# A nanobody against a RelE/StbE toxin

## Sequences and binding site

Target, a RelE/StbE replicon stabilization toxin from a Candidatus Saccharibacteria bacterium: MKAKLVFTKKAQKELGRLDAQTRKRIAIKLQYYLEQEKPLEHARPLVHSSLGSFRFRVGHYRIAFDKEGSKYVVVSVIHRKNAYKK

Starting nanobody (VHH): QVQLVESGGGSAQPGGSLRLSCAVSGSDFIIPYVGWFRQAPGKQRELVARITYAAGKTNYADSVKGRFTISRDNGWNTVYLQSNSLKPEDSAVYYCNVELMSLFSNDEYDYWGQGTQVTVSS

Structure prediction before any mutation:
């Protein structure tokens, strides 16, 4: 069963603010996680968060997402320093 | 603005080797798979080898196992097919195939190269 990565408009805008090398690094690592036997074992659950149900970590970036069947819907891409602020 | 450039085809004697390359250029895509297919005259196109881009997991057609090796450059947009112990039955046009998704539109694309001829003398 093939996992699929999808980005919300908000996540796409956040990706657009990064330099191209950083975007490439994030995309490759997310794809690596999704290629694993159990992708969610590489994620942390997010409790009571409007930012999504799970979080991947890529370097200094936090990638919040929801899982909808086989789709991994990325809802935010933020630097870890900003993950603790409103 | 994805470009796909194949190279490395040509002629070989039985038992010889060729190394095929598929360079994928462009930015802001996710590429889950890159594959090599081949088609001999009068036959249907068949999968030869496939590699997952990020993890590097490989699959091979039974007819090439142990003789062909698919690989990629680390973090680069080039995929190779090292074709050893070539047989006349390996003569075909070889096509590079990529699946990709745009990061900024979630659109998916299935891209094929123009093909490169491999001819193994009988």
């Amino acid at each position: 069963m093939k996992a699929k990565l999808v980005f919300t408009k908000k996540a796409q805008k956040e990706l657009g603010r990064l330099d191209a090398q950083t975007r490439k690094r994030i995309a490759i690592k997310l794809q690596y996680y999704l290629e694993q036997e159990k992708p969610l074992e590489h994620a942390r659950p997010l409790v009571h968060s409007s930012l999504g149900s799970f979080r991947f970590r890529v370097g200094h970036y936090r990638i919040a997402f929801d899982k909808e069947g086989s789709k991994y819907v990325v809802v935010s891409v933020i630097h870890r320093k900003n993950a603790y602020k409103k | 603005q994805v470009q796909l450039v194949e190279s490395g085809g040509g002629s070989a004697q039985p038992g010889g080797s060729l190394r095929l390359s598929c360079a994928v250029s462009g930015s802001d895509f996710i590429i889950p798979y890159v594959g090599w297919f081949r088609q001999a005259p009068g036959k249907q196109r068949e999968l030869v080898a496939r590699i997952t881009y990020a993890a590097g997991k490989t699959n091979y057609a039974d007819s090439v196992k142990g003789r062909f090796t698919i690989s990629r450059d680390n973090g680069w947009n080039t995929v190779y097919l090292q074709s050893n112990s070539l047989k006349p039955e390996d003569s075909a046009v070889y096509y590079c195939n990529v699946e990709l998704m745009s990061l900024f539109s979630n659109d998916e694309y299935d891209y094929w190269g123009q093909g490169t001829q491999v001819t193994v003398s009988s």

Residues are numbered sequentially along each chain, without an antibody numbering scheme. All structures and binding outcomes described here were computed, and none was measured experimentally.

The site comprised a target strand, Lys4 to Phe7, and a helical surface that included Gln12, Leu15, Gly16, Arg23, Ala27, Gln31, Tyr32 and Glu35. In the starting model, the nanobody's CDR1 lay against the strand and the helical surface, CDR2 gathered around target Glu35, and CDR3 reached from the strand to target Gly16 and Arg23. Each mutant was made from, and compared with, the best design so far.

## CDR1 and CDR3 along the strand and helices

Y33W was predicted to leave binding about the same and was not kept. Tyr33 in CDR1 had only grazed target Lys2, and tryptophan found no stable partner, so the larger ring apparently had little to act on.

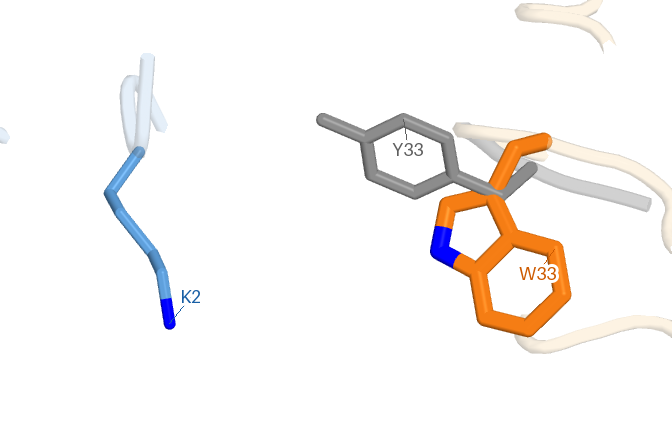
Y33W near target Lys2, with the old side chain in gray, the new one in orange and target residues in blue. The close-ups each come from a single predicted structure, whose polar contacts are dashed; a bond that most other predictions lack is treated as absent in the text.

I30L/M101I also ranked level with the starting design, which remained the reference. Ile30 in CDR1 had rested against target Leu5, Phe7, Ala27 and Gln31, whereas leucine retained only Leu5 and Ala27. In CDR3, Met101 had covered target Leu5 and Phe7, but isoleucine made no lasting contact. The lost contacts would not have suggested an even result.

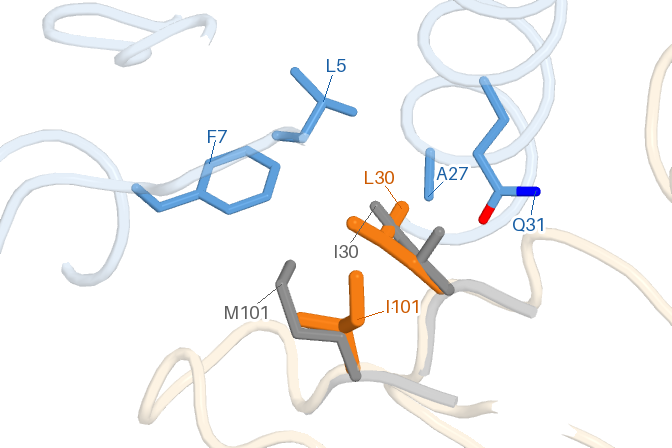
I30L/M101I with target Leu5, Phe7, Ala27 and Gln31.

D28N made no appreciable difference to the score and was set aside. The salt bridge from Asp28 in CDR1 to target Arg23 became a hydrogen bond. A neutral amide of similar shape seemed an adequate partner for the arginine.

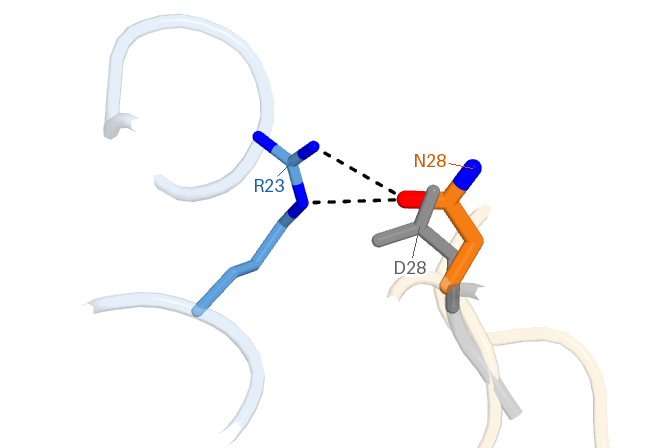
D28N beside target Arg23.

F104Y was predicted to bind more weakly. Phe104 in CDR3 had lain against target Gln12, Leu15, Gly16 and Arg23, with a backbone hydrogen bond to Gln12. Tyrosine kept that bond and added one to Arg23, but no longer packed against Gln12 or Leu15. Accommodating the hydroxyl may have cost more in nonpolar contact than the new bond returned.

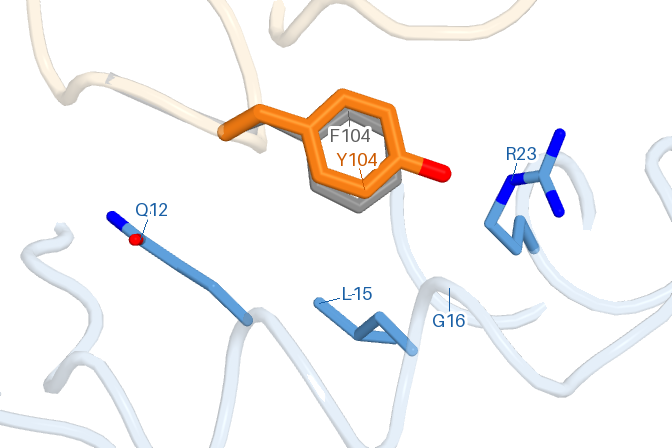
F104Y among target Gln12, Leu15, Gly16 and Arg23.

I30H came out far behind in the prediction. The mutant could not be placed reliably on the target, so its contacts could not be assessed. A polar imidazole was probably ill suited to the largely nonpolar patch of target Leu5, Phe7 and Ala27 that isoleucine had occupied.

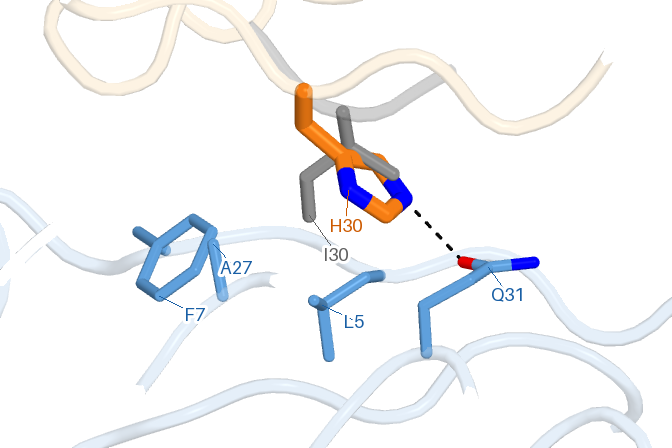
I30H with target Leu5, Phe7, Ala27 and Gln31.

P32L was predicted to bind more tightly and became the best design so far. Pro32 in CDR1 had only skimmed target Gln31 and Glu35, whereas leucine settled against Gln31. Its longer side chain plausibly filled space there, and removing proline may also have relaxed the loop. Elsewhere, binder Ile30 left target Leu5, and binder Ala54 lost its backbone hydrogen bond to target Glu35.

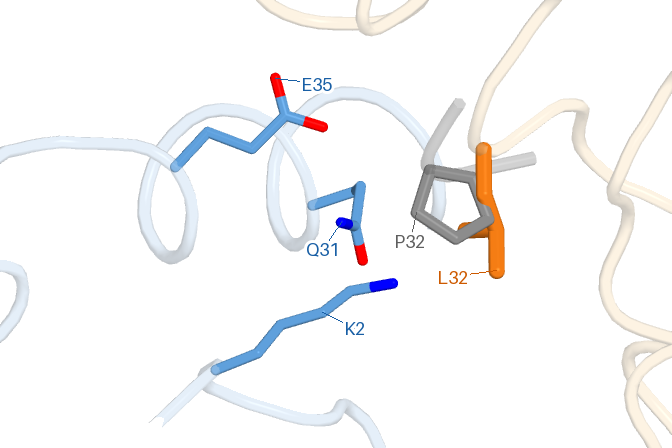
P32L with target Lys2, Gln31 and Glu35.

D28T/F104Y, built on the P32L design, was markedly inferior by the score. Threonine at 28 gave up the salt bridge to target Arg23 and formed nothing stable in its place. Tyrosine at 104 kept only the backbone hydrogen bond to target Gln12. Binder Ile30 picked up target Phe7, while binder Leu103 lost target Ala27. F104Y had already been unfavorable alone, but the share due to D28T was not isolated.

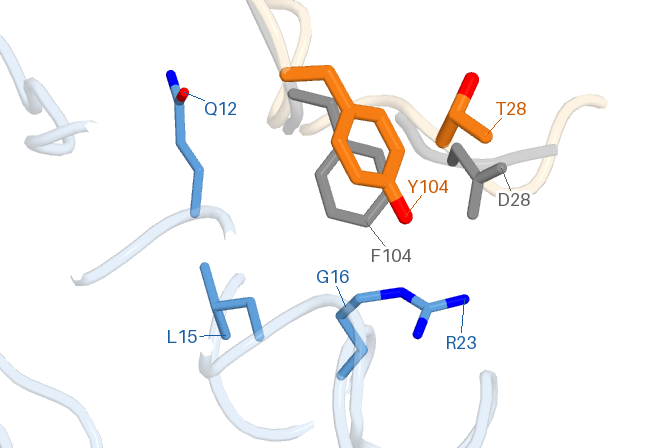
D28T/F104Y with target Gln12, Leu15, Gly16 and Arg23.

I30M ranked lower. In the P32L design, Ile30 sat against target Ala27, Ile28 and Gln31, and methionine exchanged the Ile28 contact for one with Leu5. A compact, branched side chain may have fitted this helical surface better than a long, flexible one.

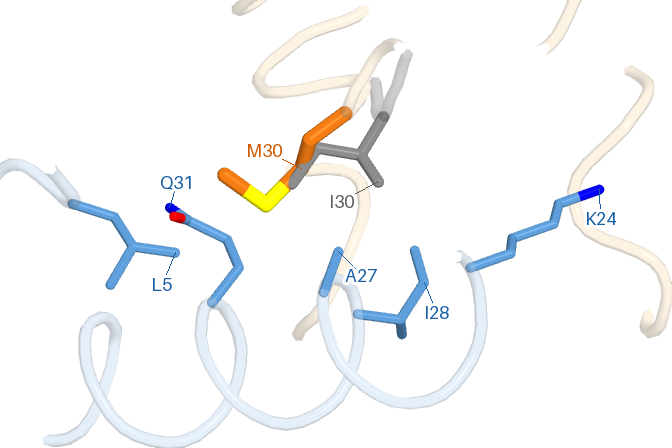
I30M with target Leu5, Lys24, Ala27, Ile28 and Gln31.

## CDR2 at Glu35 and the body of CDR3

A54W/A55P was predicted to impair binding. In CDR2, Ala54 had touched target Gln31 and Tyr32, while Ala55 had touched Tyr32 and Glu35 and hydrogen-bonded to Glu35 through its backbone. The mutant adopted a different pose, with tryptophan against target Ala3, Lys4 and Leu34, and proline only just reaching Glu35. Binder Thr52 and Lys57 lost their hydrogen bonds to Glu35, and new interactions, including a salt bridge from binder Arg72 to that glutamate, evidently did not compensate. Either the bulk of tryptophan or proline's lack of a backbone NH could have disturbed the original arrangement.

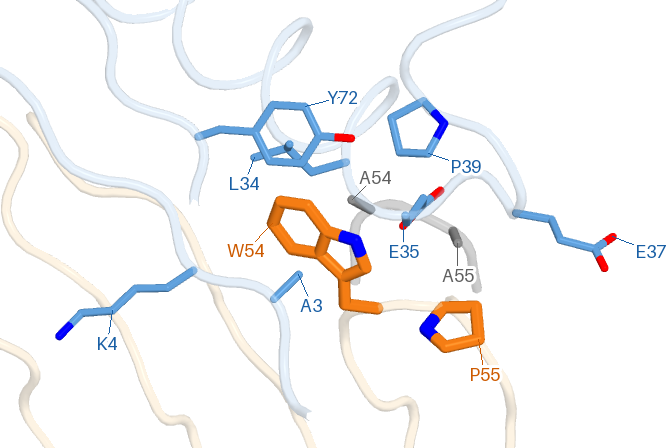
A54W/A55P near target Ala3, Lys4, Leu34 and Glu35, with the old binder laid onto the new pose.

A54R/L103W ranked far lower and yielded no trustworthy model of the complex. Ala54 had fitted against target Gln31 and Tyr32, and Leu103 in CDR3 against target Arg23 and Ala27. Both replacements added considerable bulk at contact positions, so crowding was a reasonable explanation, although neither could be singled out.

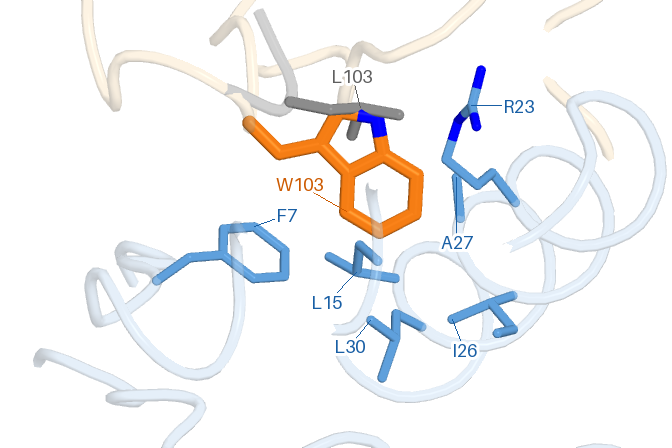
L103W, from the A54R/L103W mutant, with target Phe7, Leu15, Arg23, Ile26, Ala27 and Leu30.

E99R came out ahead in the prediction and joined P32L in the best design so far. Glu99 in CDR3 had made only a marginal contact with target Lys2, arginine had no consistent target partner, and binder Tyr33 lost a contact with Lys2. These contacts did not explain the gain, which may have arisen indirectly through the loop's conformation.

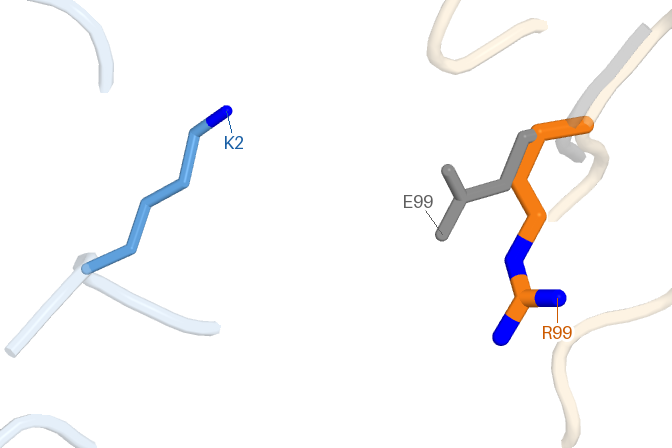
E99R near target Lys2.

L103A was predicted to bind much more weakly than the P32L/E99R design. Leucine had lain against target Arg23 and Ala27, whereas alanine touched Phe7 and formed a backbone hydrogen bond to Gln12. Binder Thr52 gained contact with target Glu35, but binder Phe104 lost its packing against target Gln12 and Leu15, and binder Ile30 lost target Ile28. The leucine thus appeared both to fill space and to help seat the neighboring phenylalanine.

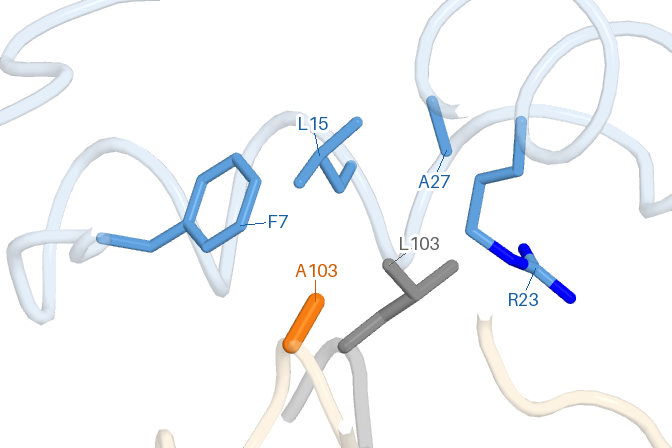
L103A with target Phe7, Leu15, Arg23 and Ala27.

## The three loops on the helical face

I30L/S102N was superior by the score, and both replacements were carried forward. Leu30 met the same target residues as isoleucine had, namely Ala27, Ile28 and Gln31. Neither serine nor asparagine at CDR3 position 102 engaged the target steadily. Binder Thr52 gained packing against target Glu35, while binder Met101 lost target Leu5. These small changes offered no clear explanation, and neither replacement was tested alone.

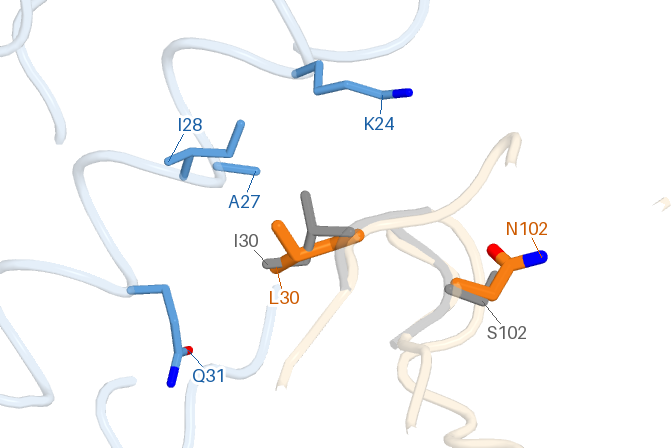
I30L/S102N with target Lys24, Ala27, Ile28 and Gln31.

L32F fell behind this new design in the prediction. Phenylalanine contacted target Gln31 as leucine had, but binder Thr52 no longer packed against target Glu35. The larger, rigid ring gained no further partner and may have nudged CDR2.

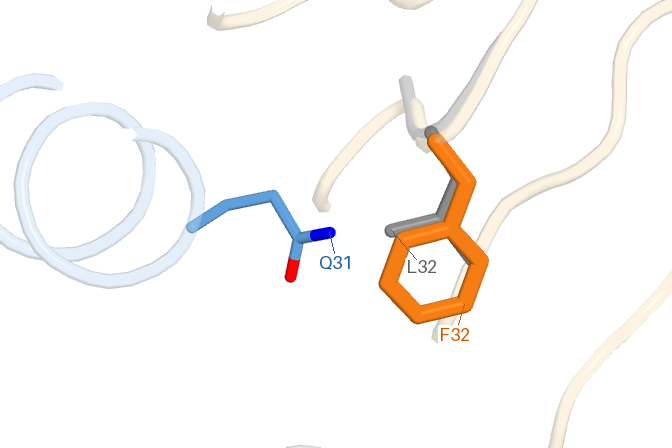
L32F beside target Gln31.

F104E was predicted to weaken binding. Phenylalanine's contacts with target Gln12, Leu15, Gly16 and Arg23, including the backbone hydrogen bond, dwindled to a glancing contact with Gln12. Binder Leu32 also lost target Gln31. Glutamate formed no salt bridge with Arg23, and, as with tyrosine, the result suggested that this spot preferred a wholly nonpolar side chain.

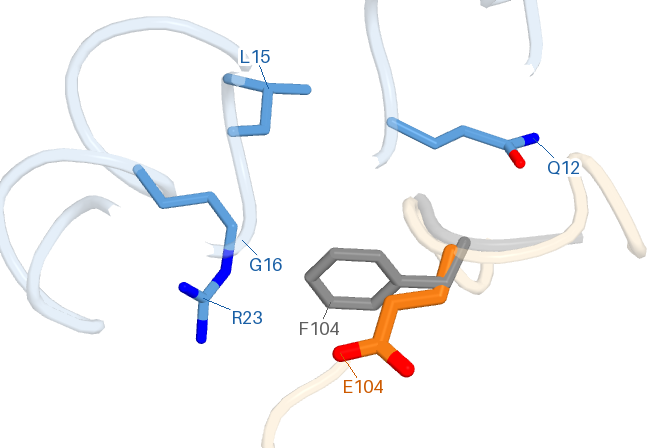
F104E among target Gln12, Leu15, Gly16 and Arg23.

A55R ranked lower and was not kept. Arginine preserved alanine's contacts with target Tyr32 and Glu35, including the backbone hydrogen bond, and added a bond to the main chain of Glu35. However, binder Lys57 lost its own bond to that main chain, and binder Thr52 lost its packing against Glu35. The long side chain seemed to displace existing interactions without forming a salt bridge.

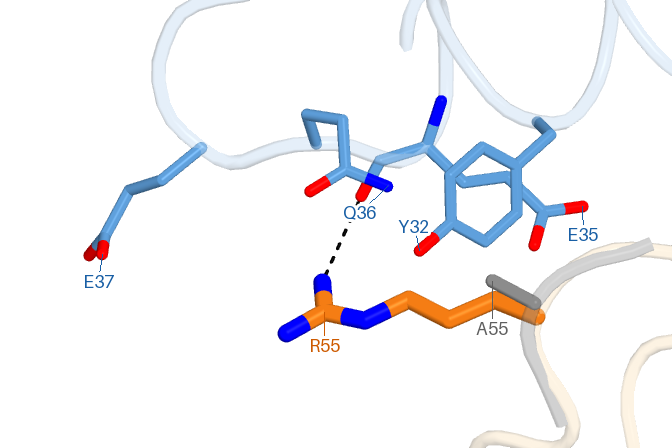
A55R with target Tyr32, Glu35, Gln36 and Glu37.

## The assembled interface

The best design overall carried I30L/P32L/E99R/S102N. It ranked far higher than the starting nanobody, and its interface was predicted with confidence.

Final sequence: QVQLVESGGGSAQPGGSLRLSCAVSGSDFLILYVGWFRQAPGKQRELVARITYAAGKTNYADSVKGRFTISRDNGWNTVYLQSNSLKPEDSAVYYCNVRLMNLFSNDEYDYWGQGTQVTVSS

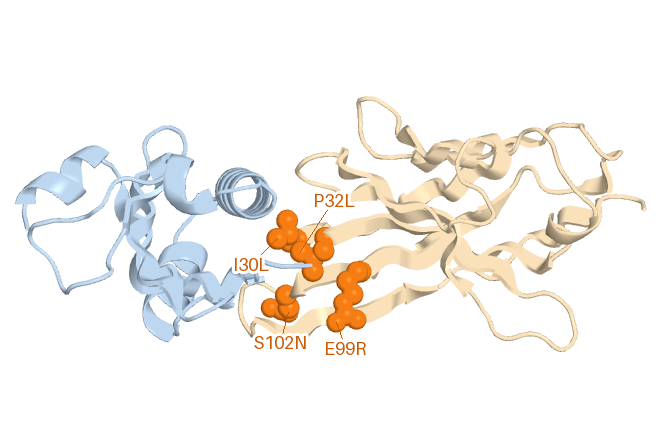
The whole final complex, with the target in pale blue, the binder in pale orange and the side chains that differ from the start as orange spheres.

The predictions favored a nonpolar center with hydrogen bonds at its edges. In CDR3, they favored leucine at 103 against target Phe7, Arg23 and Ala27, and phenylalanine at 104 against target Gln12, Leu15, Gly16 and Arg23. Binder Met101 and Asn106 contacted the target strand, the latter bonding to the backbone of Phe7. In CDR1, the preference was for leucine or isoleucine at 30 and leucine at 32, along the helix bearing target Ala27, Ile28 and Gln31. In CDR2, small residues at 54 and 55 appeared to let Thr52, Lys57 and the Ala55 backbone hydrogen-bond to target Glu35. Binder Arg99 was also favored, for reasons the contacts did not reveal.

The predictions argued against tyrosine or glutamate at 104, alanine at 103, histidine or methionine at 30, phenylalanine at 32 and arginine at 55. Large side chains at 54 and 103, proline at 55 and threonine at 28 were also suspect, though tested only in pairs. On this target, the models favored preserving close packing and the network around Glu35 over adding a hydrogen bond at their expense.